The target was a DUF1508 domain-containing protein, or possibly one domain of it: MNTMKLISNGETYTVARLDSGVYQVLCGERFLGFVERAGSIYVALSGTRYDRAVEAGQALSLGKAAALLRAPFESTVPTELLSAA

The starting binder was an antibody Fv: VH: EVQLVQSGAEVKKPGSSVKVSCKASGGTFKNQAFSWVRQAPGQGLEWMGAIQPIVDKRNYAQKFQGRVTITADESTSTAYMELSSLRSEDTAVYYCARINLLNGWFDYWGQGTLVTVSS VL: NFMLTQPHSVSESPGKTVTISCTRSSGDIGDYGVQWYQQRPGSAPTTVIYEDDKRASGVPDRFSGSIDSSSNSASLTISGLKTEDEADYYCQSTLDYLTHSIFGGGTKLTVL

Co-folded model of the target and the binder:
Amino acid sequence: MNTMKLISNGETYTVARLDSGVYQVLCGERFLGFVERAGSIYVALSGTRYDRAVEAGQALSLGKAAALLRAPFESTVPTELLSAA
Amino acid sequence: EVQLVQSGAEVKKPGSSVKVSCKASGGTFKNQAFSWVRQAPGQGLEWMGAIQPIVDKRNYAQKFQGRVTITADESTSTAYMELSSLRSEDTAVYYCARINLLNGWFDYWGQGTLVTVSS
Amino acid sequence: NFMLTQPHSVSESPGKTVTISCTRSSGDIGDYGVQWYQQRPGSAPTTVIYEDDKRASGVPDRFSGSIDSSSNSASLTISGLKTEDEADYYCQSTLDYLTHSIFGGGTKLTVL
Repeated sequence: MNTMKLISNGETYTVARLDSGVYQVLCGERFLGFVERAGSIYVALSGTRYDRAVEAGQALSLGKAAALLRAPFESTVPTELLSAA
Repeated sequence: EVQLVQSGAEVKKPGSSVKVSCKASGGTFKNQAFSWVRQAPGQGLEWMGAIQPIVDKRNYAQKFQGRVTITADESTSTAYMELSSLRSEDTAVYYCARINLLNGWFDYWGQGTLVTVSS
Repeated sequence: NFMLTQPHSVSESPGKTVTISCTRSSGDIGDYGVQWYQQRPGSAPTTVIYEDDKRASGVPDRFSGSIDSSSNSASLTISGLKTEDEADYYCQSTLDYLTHSIFGGGTKLTVL
């Protein structure tokens, strides 16, 4: 999977796989952070630099992990219930 | 690994345009991003702009807004930079570079393309 | 917008140590990161340091990078100087977009 779209509150979020295998998460022109696979889980990393990014949470799917980077606007929705688009 | 091979040197007249190509080999082209950087004789490196094809995103340095167009052709794995309304001050070596999207560093550089603008 | 300020030139003798500075005018330098490129005459630039302090593949360990948050600056340090280290050195950093970059003005290193 090279790209996917997620929709939340009318906004489209893009999750794009980089050549490194790390995933980039964007909203429009704004960069939100990264997701990386660690064995059987996906780790959401908040920040603009991968080497300094802060773990925002973990999930069993790419879409759920990416949704954690949107959590400040949607903290009332359990992360594991958000789906990849 | 990744190689960036640019088109050959060009001599142009003032007022014309130049389009420099940068063919990438290795990796998946769509998942990569590319910058263009120029260097006038005896001068420093100057960032011109970048493209990230998978999200169809382009950024240009303010100095070049309106004169530079950066494009990519996925079918040929080639990035392009076109600079219009050329002046003698645009005489420079033009480099393409691959952007490491994890932190913005340029991990591979093309060999450079000399563009000479003279009457 | 921000600027990266480097000394125009530095010089030092073979075997000695030199430090090249790079000061960021706005935004915390640690939040955006710094890369260092080497350019020998007539050649394309090559990366020597990325992510503040990591050496690119094939770069000797006598090259090192660091940042200092209090002065909002980065440093490239070259120990055990060799004549082959004579080159121009550029720092580079970014804005919030990973694809939008700024270079310092460059530093000419002369090895006497």

The site spanned several target strands and adjoining loops. The heavy chain met the target's D19 loop through CDR-H1 and a salt bridge from heavy R98, while CDR-H3 laid two leucines against target L18, V22, F34 and Y50. The light chain faced a charged target loop carrying R49, D51 and R52. Numbering is sequential along each chain; binder residues are marked heavy or light, and unmarked residues are the target's. All the complexes were modeled, so every contact and binding outcome was a prediction rather than a measurement. Each variant was compared with the baseline, the best design up to that point.

The first substitution was light V34→A, in CDR-L1, where the valine had no consistent contact with the target. It strengthened predicted binding and became the baseline. The alanine had no consistent contact either, so the contacts did not explain the gain, although a smaller side chain might have let neighboring loops settle differently.

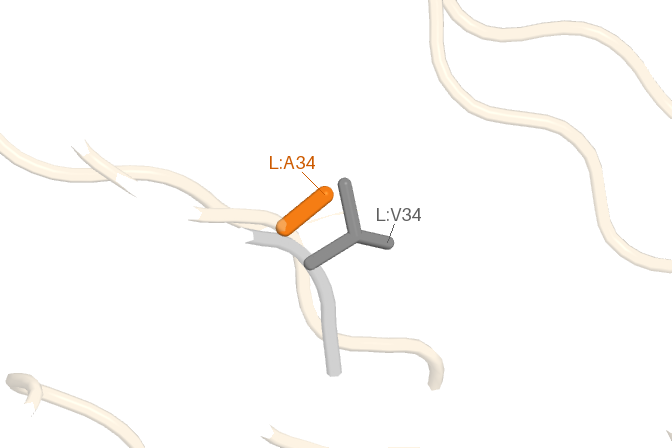
Light V34→A, with the old side chain gray and the new one orange; target residues, blue in close-ups, are too distant to be drawn here. Here and below, any dashes link polar atoms that lie close in one sampled model; the text counts only contacts that most of the models share.

Heavy Q32→H changed a CDR-H1 glutamine that, in this baseline, only grazed D19. When it was modeled, the complex was destabilized. The histidine rested against D19, heavy T28 gained a hydrogen bond to that residue, and heavy V55 reached T14. However, the salt bridge from heavy R98 to D19 disappeared, a loss that probably outweighed those additions.

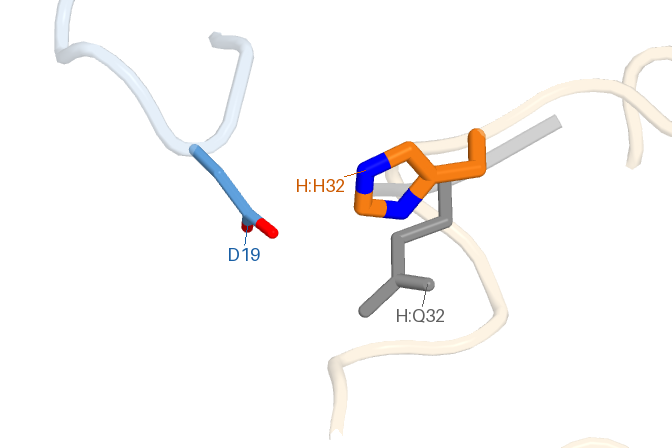
Heavy Q32→H, shown with target D19.

In CDR-H2, heavy V55→D replaced a valine lying against L26. Predicted binding worsened sharply. The variant could not be placed reliably on the target, so there were no new contacts to interpret. One plausible cost was stripping water from a carboxylate beside a leucine that could offer it no polar partner.

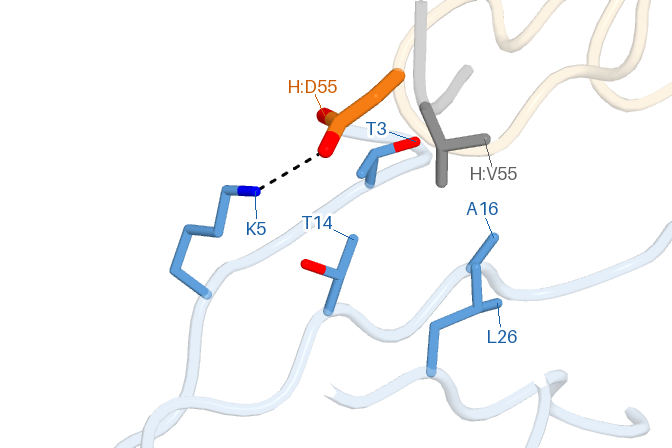
Heavy V55→D, shown with target T3, K5, T14, A16 and L26.

Heavy N31→L altered a CDR-H1 asparagine that brushed N2, R17 and L18. It yielded a binder expected to grip the target more firmly, and was carried forward alongside light V34→A. The leucine nestled against all three residues and D19, and its backbone hydrogen-bonded to the backbone of D19. Heavy K57 also gained a salt bridge to E29. Fuller nonpolar packing likely seated the loop where the two main chains could pair.

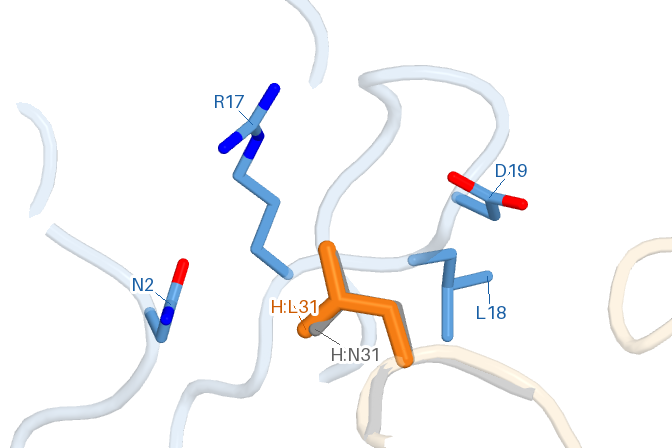
Heavy N31→L, shown with target N2, R17, L18 and D19.

Heavy L101→F enlarged the CDR-H3 leucine that sat against L18. The substitution weakened computed binding. The ring kept L18 and also reached Q24, so no lost contact accounted for the result. Perhaps a flat, rigid ring fitted this spot less comfortably than a branched aliphatic side chain.

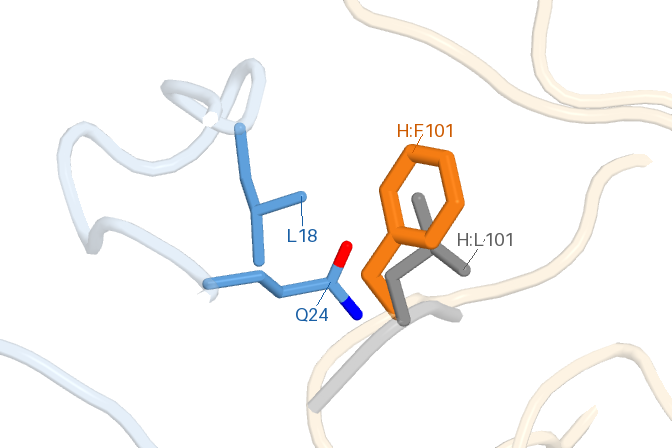
Heavy L101→F, shown with target L18 and Q24.

In CDR-L3, light L98→F replaced a leucine in glancing contact with F31, F34 and T48. The modeled complex was about as stable as before, and the baseline stood. The phenylalanine leaned on T48 and R49, while heavy N103 lost its hydrogen bond to the Y50 backbone. The gain and the loss may have roughly canceled.

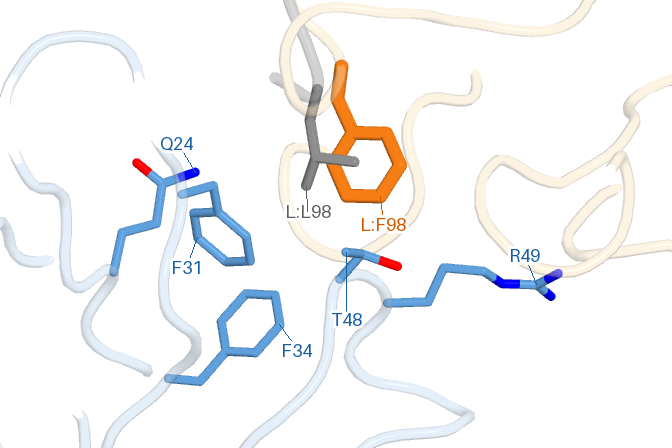
Light L98→F, shown with target Q24, F31, F34, T48 and R49.

Heavy L102→V shortened a CDR-H3 leucine that lay against V22, F34 and Y50 and shared a main-chain hydrogen bond with Y50. Binding was predicted to worsen. Valine preserved that bond and the packing with V22 and Y50, but no longer touched F34. This hydrophobic patch apparently needed the extra reach of leucine.

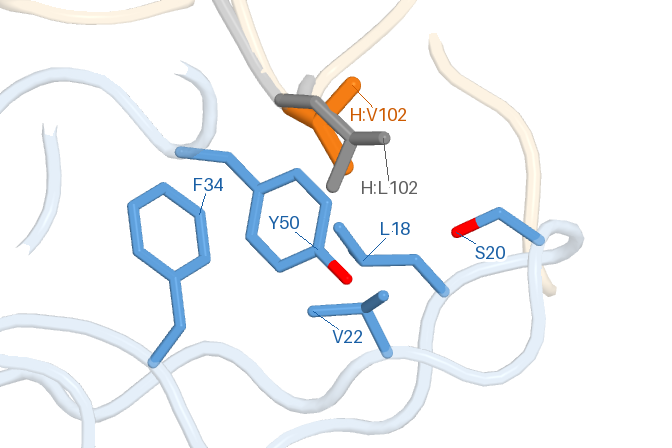
Heavy L102→V, shown with target L18, S20, V22, F34 and Y50.

Light Y97→M exchanged a CDR-L3 tyrosine resting on L26. The resulting binder was expected to grip about as firmly as the baseline and was not kept. Methionine settled against F31 and T48 instead, while the salt bridge from heavy K57 to E29 and the hydrogen bond from heavy N103 to Y50 were lost. The new packing may have compensated for them.

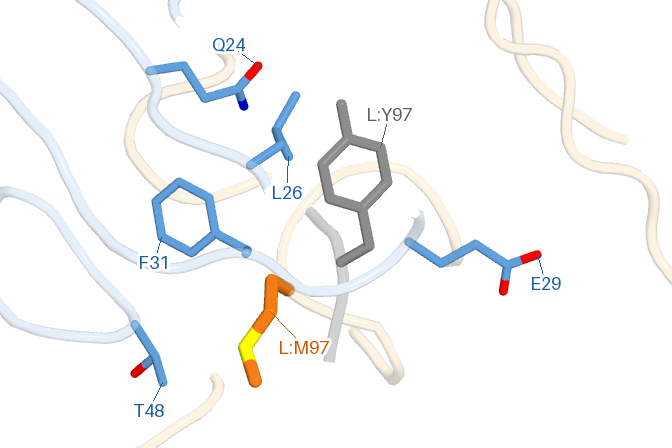
Light Y97→M, shown with target Q24, L26, E29, F31 and T48.

Heavy N103→R replaced the CDR-H3 asparagine that hydrogen-bonded to the backbone of Y50. It greatly weakened predicted binding. Arginine lay against D51 and formed a salt bridge with it, but gave up the backbone bond and brought its positive charge close to R49. A long cation seemed a poor substitute for a short, neutral amide here, even with an acidic partner available.

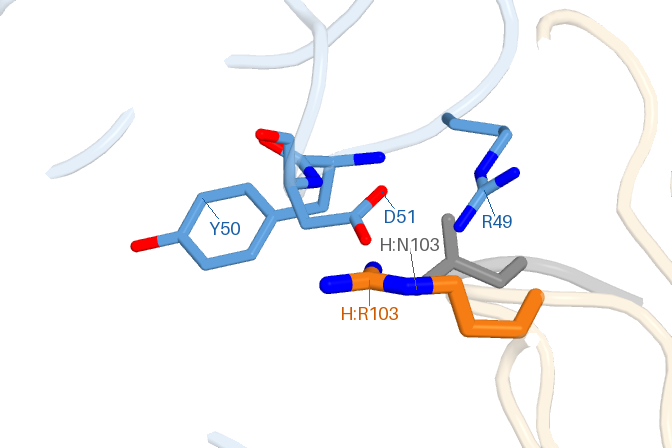
Heavy N103→R, shown with target R49, Y50 and D51.

Heavy Q52→M changed a CDR-H2 glutamine that was hydrogen-bonded to Q24. In the model, the complex was destabilized. Methionine only skimmed A16, L18 and Q24, although the heavy L101 backbone picked up a hydrogen bond to Q24 and light Y97 met E29. The likely cost was trading a matched pair of amides for a similarly sized side chain that found little to pack against.

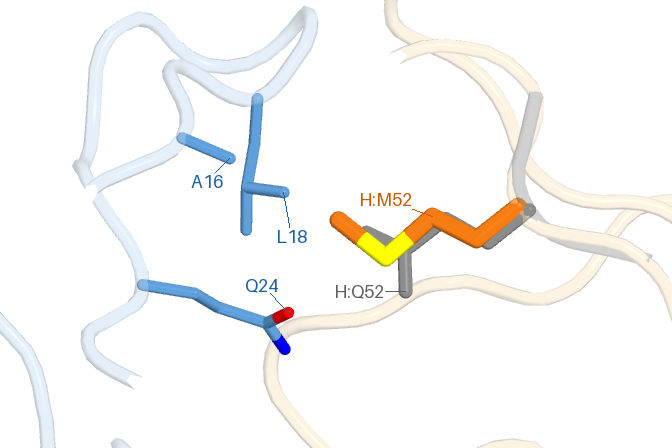
Heavy Q52→M, shown with target A16, L18 and Q24.

In the same loop, heavy I54→Q replaced an isoleucine in contact with T3. Predicted binding held, and the baseline stayed. Glutamine lay against A16 and hydrogen-bonded to the R17 backbone, and light Y97 reached Q24. Meanwhile, heavy T28 and heavy L31 lost their backbone hydrogen bonds to D19, and heavy L31 came away from L18. The gains in CDR-H2 appeared to be paid for in CDR-H1.

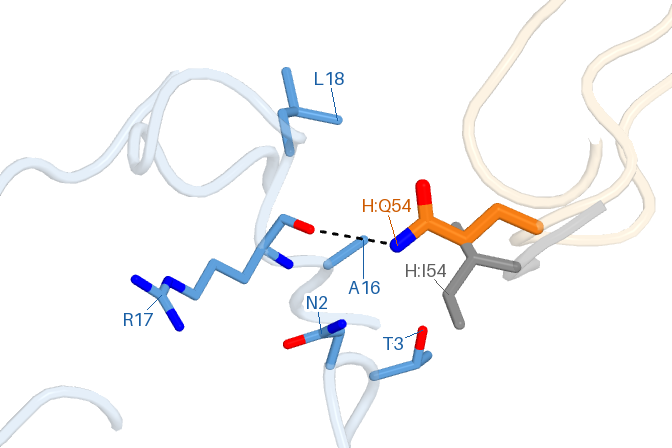
Heavy I54→Q, shown with target N2, T3, A16, R17 and L18.

Light L98→A trimmed the leucine that lightly touched F31, F34 and T48. This gave a binder with much the same computed grip, and it was not adopted. Alanine made no persistent contact with the target. Since neither a larger nor a smaller residue had shifted the outcome, this side chain probably contributed little.

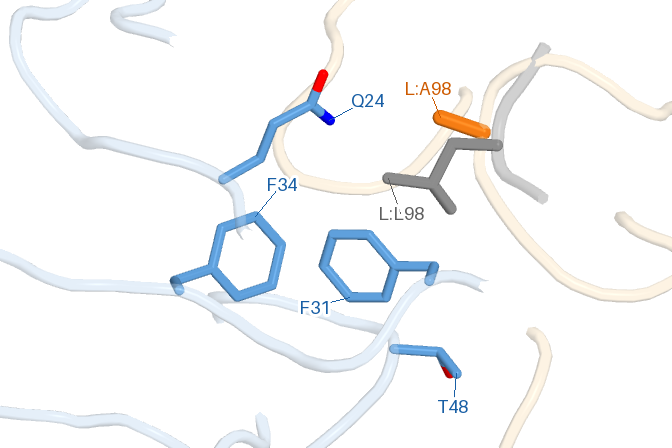
Light L98→A, shown with target Q24, F31, F34 and T48.

Heavy L31→T revisited the leucine that contacted N2, R17, L18 and D19 and paired with the D19 backbone. The substitution weakened binding in the model. Threonine touched N2 and made a hydrogen bond to D19, but the broader packing and main-chain pairing were gone. Heavy T28 and heavy Q32 also lost their hold on D19. Like the original asparagine, a small polar residue seemed less able than leucine to seat this loop.

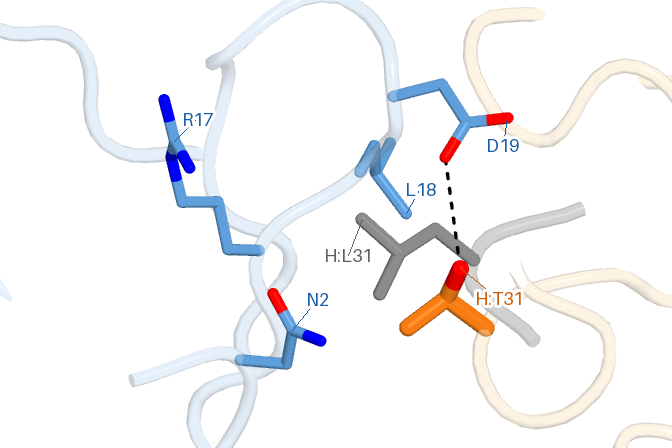
Heavy L31→T, shown with target N2, R17, L18 and D19.

Light Y97→N put a small amide in place of the tyrosine lying on L26. When it was modeled, the stability of the complex was essentially unaffected, and the tyrosine was retained. Asparagine hydrogen-bonded to E29, and the light G30 backbone gained a bond to R52. As with methionine, the position seemed able to swap one partner for another at little cost.

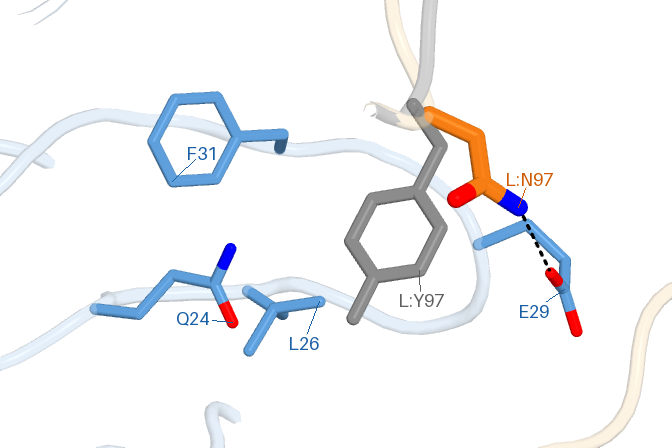
Light Y97→N, shown with target Q24, L26, E29 and F31.

Light G33→F added an aromatic side chain to a CDR-L1 glycine that just brushed R49. Computed binding became far worse. No dependable arrangement of the complex emerged, which left the cause uncertain. There may have been no room for a ring beside the target's charged loop, or CDR-L1 may have needed the backbone freedom of glycine.

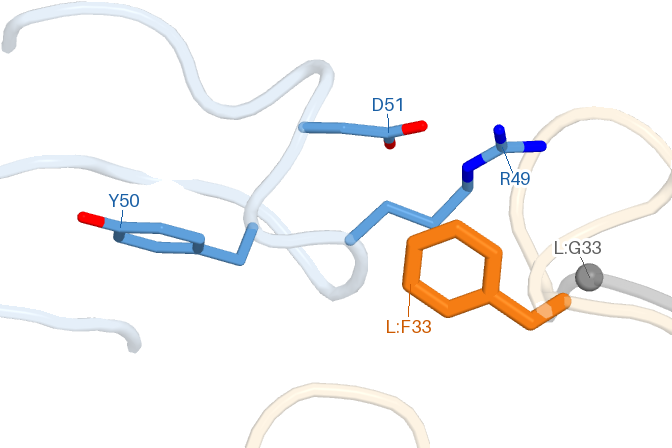
Light G33→F, shown with target R49, Y50 and D51.

Heavy N103→K returned to the asparagine bonded to the Y50 backbone. It yielded a binder predicted to grip less firmly than the baseline. Lysine found no lasting partner on the target, though the light G30 backbone gained a hydrogen bond to R52. Both lysine and arginine had forfeited the bond to Y50, suggesting that the short, neutral amide was what suited this position.

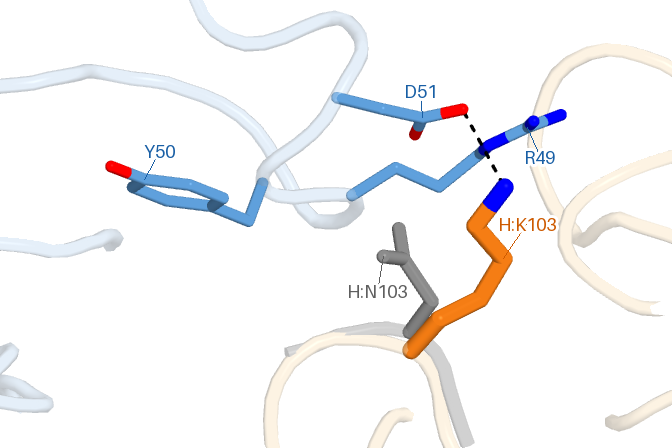
Heavy N103→K, shown with target R49, Y50 and D51.

The best design overall combined light V34→A with heavy N31→L: VH: EVQLVQSGAEVKKPGSSVKVSCKASGGTFKLQAFSWVRQAPGQGLEWMGAIQPIVDKRNYAQKFQGRVTITADESTSTAYMELSSLRSEDTAVYYCARINLLNGWFDYWGQGTLVTVSS VL: NFMLTQPHSVSESPGKTVTISCTRSSGDIGDYGAQWYQQRPGSAPTTVIYEDDKRASGVPDRFSGSIDSSSNSASLTISGLKTEDEADYYCQSTLDYLTHSIFGGGTKLTVL

Its predicted binding was far better than that of the starting Fv, with moderate confidence in the modeled interface.

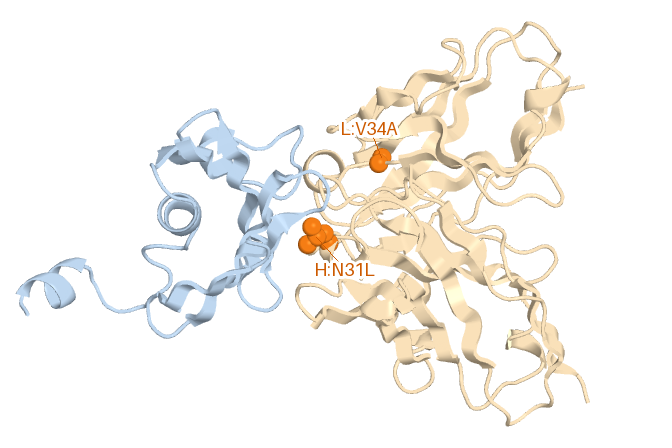
The whole final complex, with the target pale blue, the binder pale orange, and the side chains of light A34 and heavy L31 as orange spheres.

Taken together, the predictions favored an interface carried by aliphatic side chains of the heavy chain: heavy L31 across N2 and the stretch from R17 to D19, heavy V55 on L26, heavy L101 on L18, and heavy L102 spanning V22, F34 and Y50. Around these they favored neutral amides with specific partners, heavy Q32 with D19, heavy Q52 with Q24 and heavy N103 with the Y50 backbone. In the light chain they preferred small residues, light G33 and light A34, whereas light Y97 and light L98 tolerated quite different replacements. Salt bridges from heavy K57 to E29 and from light D52 to R49 and R52 were present in the final model but were never tested directly.

The predictions argued against an acid in place of heavy V55, a long cation in place of heavy N103, and a bulky ring in place of light G33. Less strongly, they disfavored enlarging heavy L101, shortening heavy L102, making heavy L31 small and polar, or swapping heavy Q32 for histidine or heavy Q52 for methionine. An added contact, even a salt bridge, did not by itself signal better predicted binding; it had to be weighed against whatever it displaced.